Editing an antibody Fv against the Spo0A C-terminal domain

The target is a sporulation initiation factor Spo0A C-terminal domain-containing protein from Mediterraneibacter.

Target sequence: MKELDQLMRNVHFSKRYQGYRYLRRCIMLAAEDEERLTMLVKGIYWQVAEEYHQPPCVVERNIRTMRDRAWAKGGKEALEQLTGMSYPWPPSVGELIEIFLEQVKDDESDKSK

Starting Fv, numbered sequentially along each chain: VH: DVQLQESGPSLVKPSQTLSLTCSVTGDSITSYSWSWIRKFPGNRLEYMGFVENPEEIYYNPSLKSRISITRDTSKNQYYLDLNSVTTEDTATYYCANNALDYWGQGTLVTVSA VL: DIVLTQSPATLSVTPGNSVSLSCRASQSVESVLHWYQQKSHESPRLLIKYASTLLSGIPSRFSGSGSGTDFTLSINSVETEDFGMYFCQQGLELPLTFGGGTKLEIK

The predicted pose of the binder on its target:
Amino acid sequence: MKELDQLMRNVHFSKRYQGYRYLRRCIMLAAEDEERLTMLVKGIYWQVAEEYHQPPCVVERNIRTMRDRAWAKGGKEALEQLTGMSYPWPPSVGELIEIFLEQVKDDESDKSK
Amino acid sequence: DVQLQESGPSLVKPSQTLSLTCSVTGDSITSYSWSWIRKFPGNRLEYMGFVENPEEIYYNPSLKSRISITRDTSKNQYYLDLNSVTTEDTATYYCANNALDYWGQGTLVTVSA
Amino acid sequence: DIVLTQSPATLSVTPGNSVSLSCRASQSVESVLHWYQQKSHESPRLLIKYASTLLSGIPSRFSGSGSGTDFTLSINSVETEDFGMYFCQQGLELPLTFGGGTKLEIK
Repeated sequence: MKELDQLMRNVHFSKRYQGYRYLRRCIMLAAEDEERLTMLVKGIYWQVAEEYHQPPCVVERNIRTMRDRAWAKGGKEALEQLTGMSYPWPPSVGELIEIFLEQVKDDESDKSK
Repeated sequence: DVQLQESGPSLVKPSQTLSLTCSVTGDSITSYSWSWIRKFPGNRLEYMGFVENPEEIYYNPSLKSRISITRDTSKNQYYLDLNSVTTEDTATYYCANNALDYWGQGTLVTVSA
Repeated sequence: DIVLTQSPATLSVTPGNSVSLSCRASQSVESVLHWYQQKSHESPRLLIKYASTLLSGIPSRFSGSGSGTDFTLSINSVETEDFGMYFCQQGLELPLTFGGGTKLEIK
């Protein structure tokens, strides 16, 4: 999890946004049970919404707000460097969860080697 | 337990500003997000908006620029201001948490000359 | 805005009988649909969240079902304390929206 925070900071995601802790929690839930990624909102957003006493749409909105602010401050280029992919538009919240989940798994594999 | 209580005037004249206070007890208002909802005669409920912190505010577009929701963490209160009211703003006003599982008792505000 | 349409507007029932209340959404809300009861002079009380999850302290004669656009609140063996207004509410999109309500009254 320390490495997840490092990855999120590297793409200019800021802890001053509520969306930071919502997205981190989404990624943690996805890491525990990857089948949650095949469900739309129920497997991930609803659990985070329950934990923070929020509607699921507010959870998503707060993550998008943080993403959009980071995108404007060099987050696009940082994310492209991190993944090696091109992003003509900001990734959806679901796509962000997948991206960071894969990056956390890649970092853990590298450490074990 | 979290408890919410609305306070403010029961009668407001057209073109004036409707101002209400929600007093929160049982937890700090910084722990969660807080909503205003109103119920019109005829039982129609309208979600008005929420406040979480100065950067995390939502207003229903139906209220355009007439609405302001603010908070005072030192008093553990949050506020509704609705400008330029008409008789169509006559309703029972509720404060609630964002999950809408804790509600205040409601306060009837009548807009009449 | 997502429009929630409740039917019927009024439902008259003899205590002891069972009823079903309908809520239909103008577009899919997945399962992010909640049910509230509101009695005269009271604030809304959350009964069921996420279509089918009964809140603690709510009698087991209440149940909910549905997903997507069609949702049902069922009350098995209605008791006199159950009369009042019932509202559905969606939490998938802002603004949050409510149905127009169903009044449950004694026949």

All structures and binding effects here are computed rather than measured, and could be mistaken.

Step 1 makes heavy-chain E55->M and light-chain K49->Y. Against the target, this form is predicted to perform worse than its parent, the starting design. M55 reaches target W89, where the glutamate only grazed Y17. Y49 gives up the lysine's salt bridge with target E50 to lie against W46, A49, P55 and P56. The whole pose shifts, so neither edit can be judged alone. The parent stays.

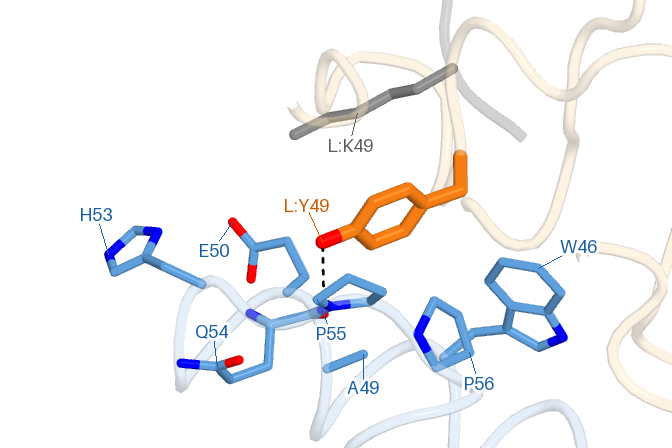
Light-chain K49->Y near target W46, E50 and P56, with the old side chain gray, the new one orange and target residues blue. Only one of the repeated predictions is pictured each time, with dashes for its possible hydrogen bonds; only those that persist from model to model count as bonds in the text.

Step 2 makes heavy-chain E56->Y and light-chain V32->I. So edited, the binder is expected to bind less strongly. Y56 settles against target Y17, N62 and T65, which the glutamate only brushed, while I32 keeps the valine's partners. Heavy-chain E52 loses its hydrogen bond to target Q54, which may outweigh the added contact. Both edits are dropped.

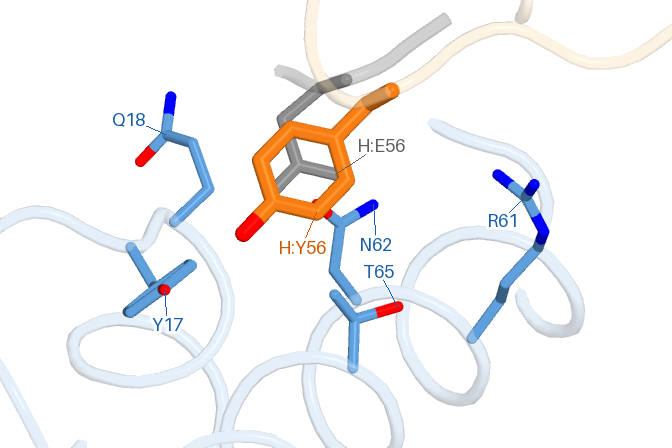
Heavy-chain E56->Y near target Y17, N62 and T65.

Step 3 makes light-chain L92->F and L96->M, which together seem to help predicted binding. F92 rests on target V41, which the leucine hardly reached, and M96 adds target C57 to the existing P55 contact. Longer nonpolar side chains plausibly fill this hydrophobic patch better, although some contacts elsewhere come and go. This design becomes the parent.

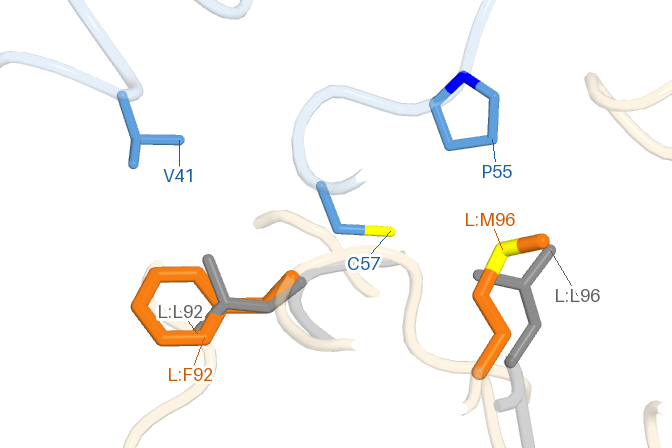
Light-chain L92->F and L96->M with target V41, P55 and C57.

Step 4 makes heavy-chain D101->E and light-chain L94->V. Under these edits, predicted affinity goes down. D101 hydrogen-bonds to target H53, whereas the longer glutamate scarcely meets it. The shorter V94 keeps target C57 but loses R61. Side-chain length may matter at either site, and the parent is kept.

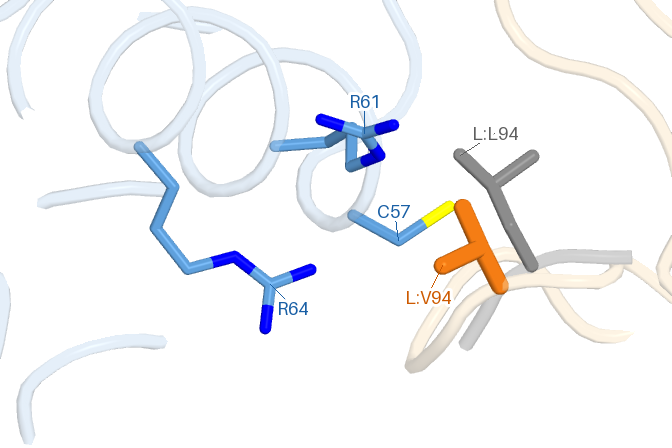
Light-chain L94->V beside target C57 and R61.

Step 5 makes heavy-chain E56->H and Y58->A. This form performs far worse than the parent in the prediction. H56 touches target Y17 and T65 but lacks the glutamate's hydrogen bond to the Q18 backbone. Alanine removes the ring that lay against target R61, and heavy-chain N98 loses its bond to target Q54. Any of these losses could contribute, and neither edit is kept.

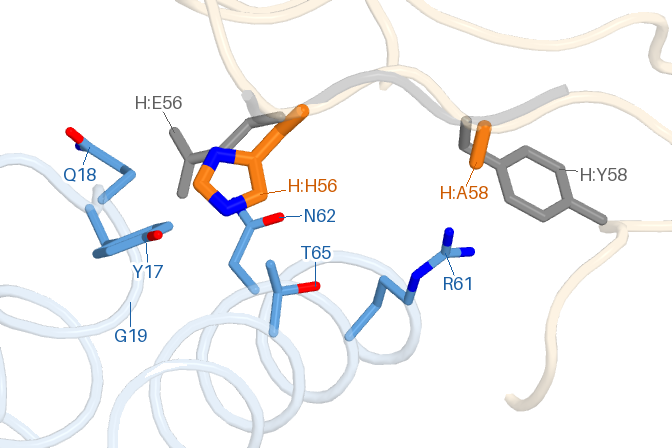
Heavy-chain E56->H and Y58->A near target Y17, Q18, R61 and T65.

Step 6 makes heavy-chain F50->E and E56->D. With these edits, the binder is expected to hold the target less tightly. D56 retains the bond to the target Q18 backbone. Heavy-chain E50 still meets target V58, but puts a charge where a ring suited that nonpolar side chain, a likely cost. Heavy-chain Y58 also loses target R61. The parent stays.

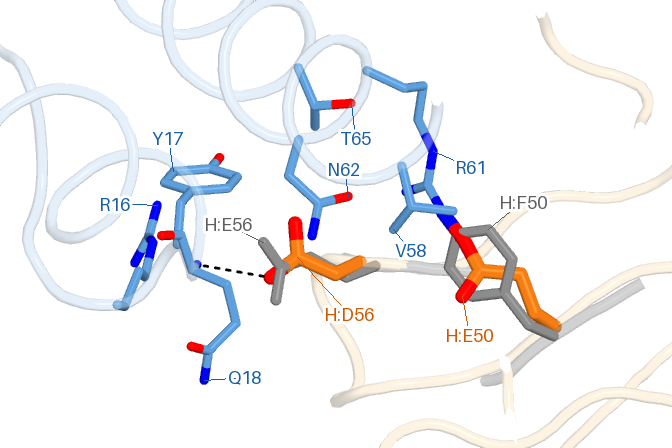
Heavy-chain F50->E and E56->D near target Q18, V58 and N62.

Step 7 makes heavy-chain N98->K, which seems to hurt predicted binding badly. In the parent, this CDR-H3 asparagine hydrogen-bonds to target Q54 and sits against P55. The variant cannot be placed reliably on the target, so its contacts are unknown. A long, charged lysine probably cannot fit where the short amide does, and it is discarded.

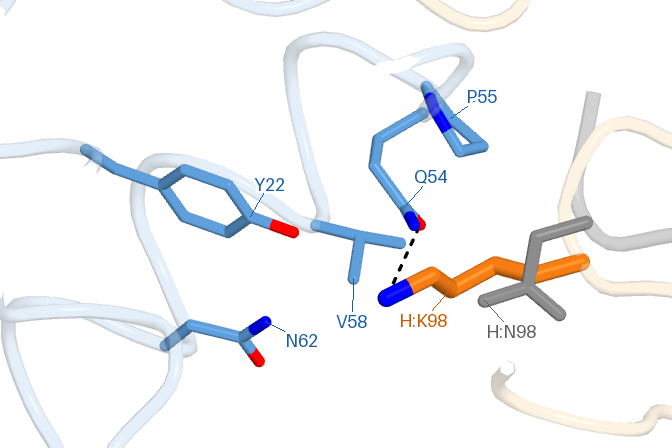
Heavy-chain N98->K near target Q54 and P55.

Step 8 makes heavy-chain E55->N. Under this edit, computed affinity holds about steady. The asparagine still touches target Y17 but loses the hydrogen bond to it and the salt bridge with R16. Those polar links apparently add little, perhaps because water serves these groups equally well. The parent keeps E55.

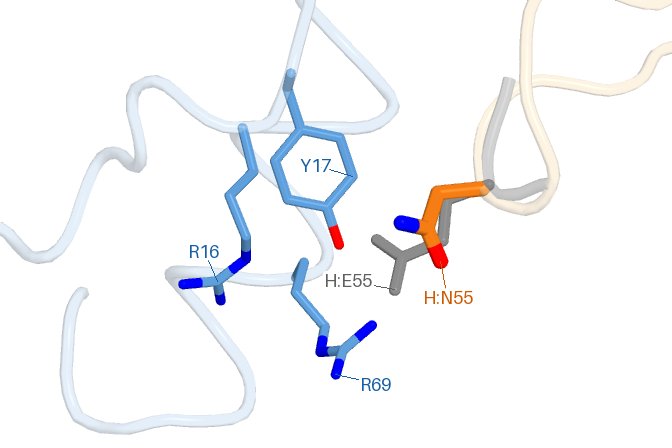
Heavy-chain E55->N beside target R16 and Y17.

Step 9 makes light-chain G91->Y, a form predicted to perform worse than the parent. The glycine shares a backbone-to-backbone hydrogen bond with target C57. Tyrosine contacts target P55 and P56, but that bond disappears, as does the contact between light-chain M96 and target C57. The ring probably pushes CDR-L3 away, and the edit is dropped.

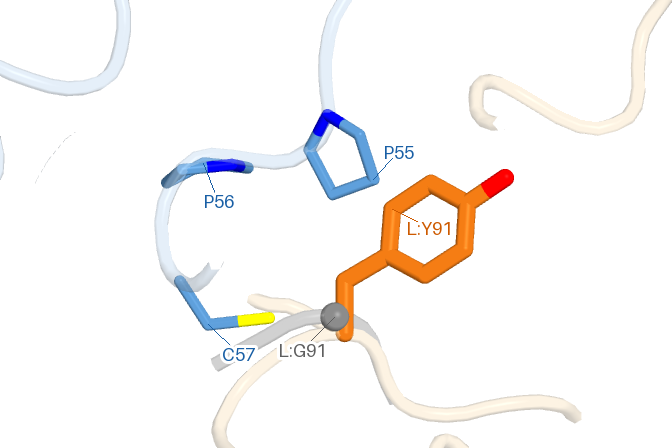
Light-chain G91->Y with target P55, P56 and C57.

Step 10 makes heavy-chain E52->Y and E56->F. So edited, the binder is predicted to bind far less strongly. In the parent, E52 hydrogen-bonds to target Q54 and N62, and E56 to the Q18 backbone. The variant has no dependable modelled position. Bulky rings may crowd this polar patch, though we cannot apportion the effect. The parent stays.

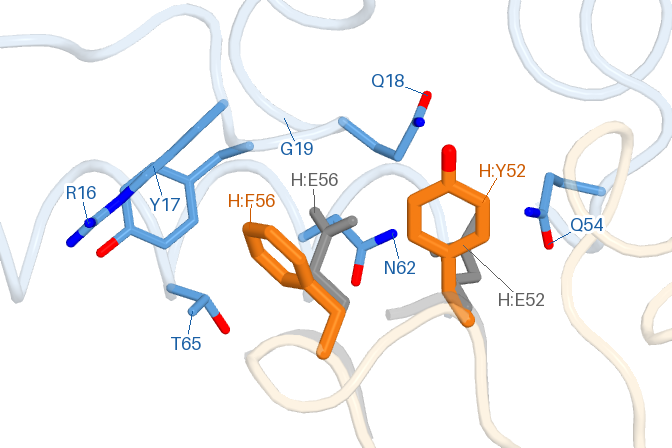
Heavy-chain E52->Y and E56->F, laid onto the parent's pose, near target Q18, Q54 and N62.

Step 11 makes light-chain Y50->V, which appears to harm binding in the model. The tyrosine spans target W46, E50 and P56 and hydrogen-bonds to that glutamate, while valine reaches only W46. The position seems to need the ring's breadth, its hydroxyl or both, so Y50 is retained.

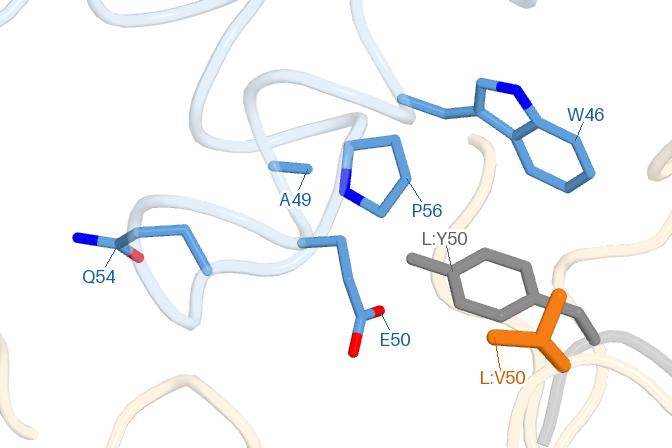
Light-chain Y50->V near target W46, E50 and P56.

Step 12 makes heavy-chain E56->M and light-chain S31->F. Under this pair, predicted affinity goes up. M56 leaves target Y17 and Q18 to lie along R61, N62 and T65. F31 keeps the serine's contact with target W46 and adds K42. A flexible methionine and a ring can both cover the nonpolar parts of such side chains, but their shares of the gain are unknown. This is the new parent.

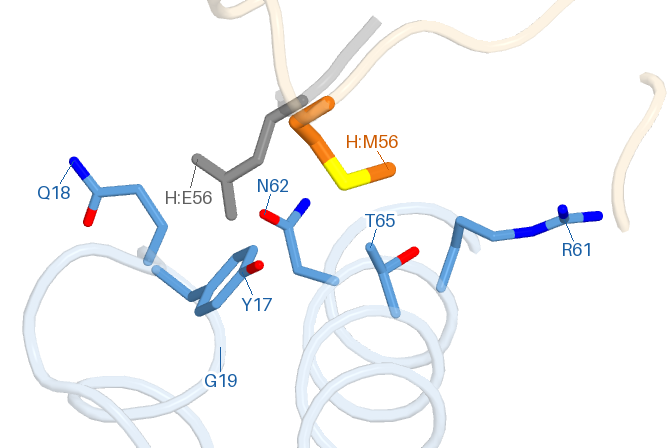
Heavy-chain E56->M near target Q18, R61, N62 and T65.

Step 13 makes light-chain G91->A, and this form is predicted to outperform the parent. The backbone bond to target C57 persists and no new contact appears, so the contacts do not explain the gain. A methyl group may steady the loop without the crowding suspected for tyrosine. The edit is carried forward.

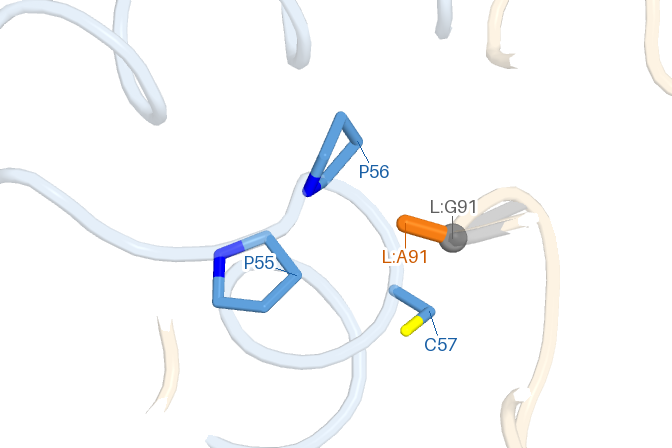
Light-chain G91->A beside target P55, P56 and C57.

Step 14 makes heavy-chain N97->R, with which the binder is expected to bind more weakly. Arginine touches target H53 but loses the asparagine's hydrogen bond to it. Heavy-chain A99 and D101 also lose their links to H53, and N98 its bond to target Q54. One oversized residue seems to disturb the whole CDR-H3 network. The parent stays.

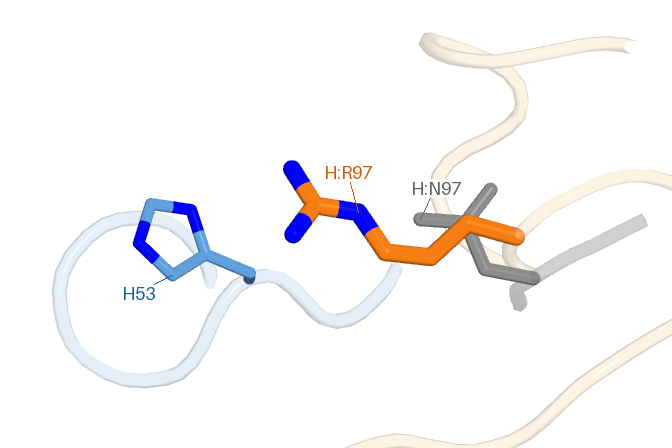
Heavy-chain N97->R beside target H53.

Step 15 makes heavy-chain E52->H and light-chain Y50->F, which together seem to hurt predicted binding. H52 stays against target Q18 but loses the hydrogen bond to N62. F50 preserves the ring's contacts but has no hydroxyl to offer target E50. Either missing bond could matter, as could heavy-chain M56 moving off target R61 and T65. Both edits are dropped.

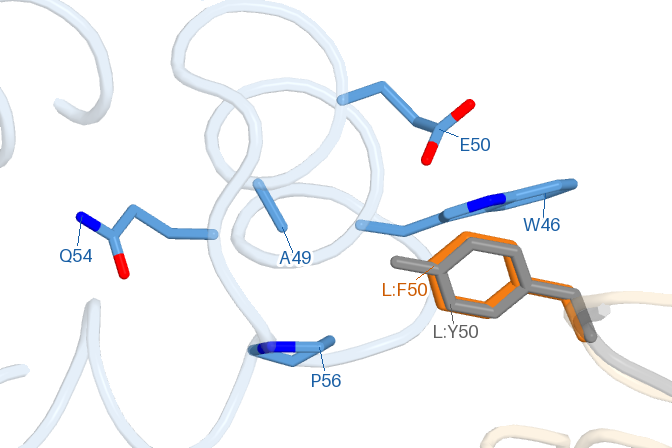
Light-chain Y50->F with target W46, E50 and P56.

Step 16 makes light-chain M96->L, restoring the starting residue. Under this edit, computed affinity falls. Leucine keeps target P55 but no longer reaches C57, and heavy-chain E52 loses its bond to target N62. This supports a contribution from methionine in step 3, though it leaves the share of light-chain F92 open. M96 stays.

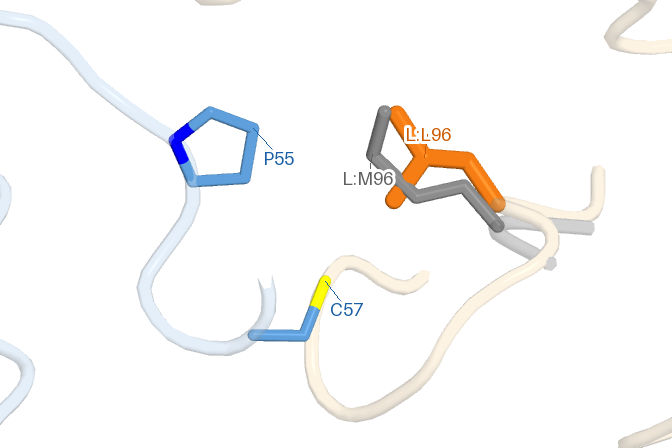
Light-chain M96->L with target P55 and C57.

The best design is the one from step 13, carrying heavy-chain E56->M and light-chain S31->F, G91->A, L92->F and L96->M. It is predicted to bind far better than the start, with a confidently modelled interface.

Final sequence: VH: DVQLQESGPSLVKPSQTLSLTCSVTGDSITSYSWSWIRKFPGNRLEYMGFVENPEMIYYNPSLKSRISITRDTSKNQYYLDLNSVTTEDTATYYCANNALDYWGQGTLVTVSA VL: DIVLTQSPATLSVTPGNSVSLSCRASQSVEFVLHWYQQKSHESPRLLIKYASTLLSGIPSRFSGSGSGTDFTLSINSVETEDFGMYFCQQAFELPMTFGGGTKLEIK

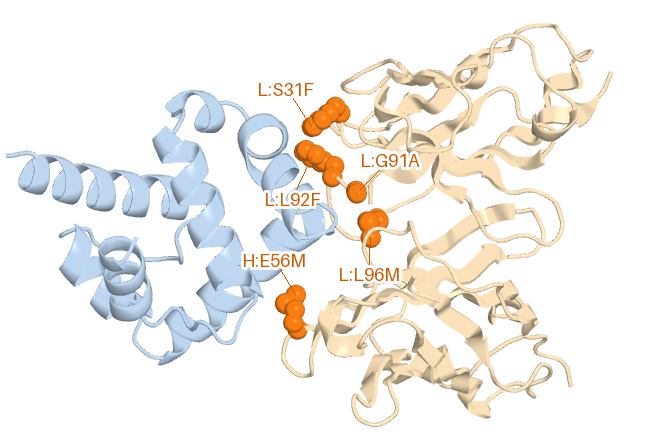
The whole final complex, with the target pale blue, the binder pale orange and side chains that differ from the start as orange spheres.

The predictions favor a binder centered on the target's stretch from H53 to V58. Target H53 and Q54 want short polar partners, supplied by heavy-chain N97, N98 and D101. Target P55 and C57 favor methionine at light-chain 96, with alanine at light-chain 91 preserving the backbone bond to C57. Target W46, E50 and P56 favor tyrosine at light-chain 50.

Around this core, the predictions lean toward nonpolar cover from light-chain F31 and F92 and heavy-chain M56, although each was tested only with another edit. Similarly paired evidence supports keeping heavy-chain F50, E52 and Y58, while the salt bridge from heavy-chain E55 looks dispensable. The changes to avoid are long basic residues at heavy-chain 97 and 98, a bulky ring at light-chain 91, a small side chain at light-chain 50, and probably rings at heavy-chain 52.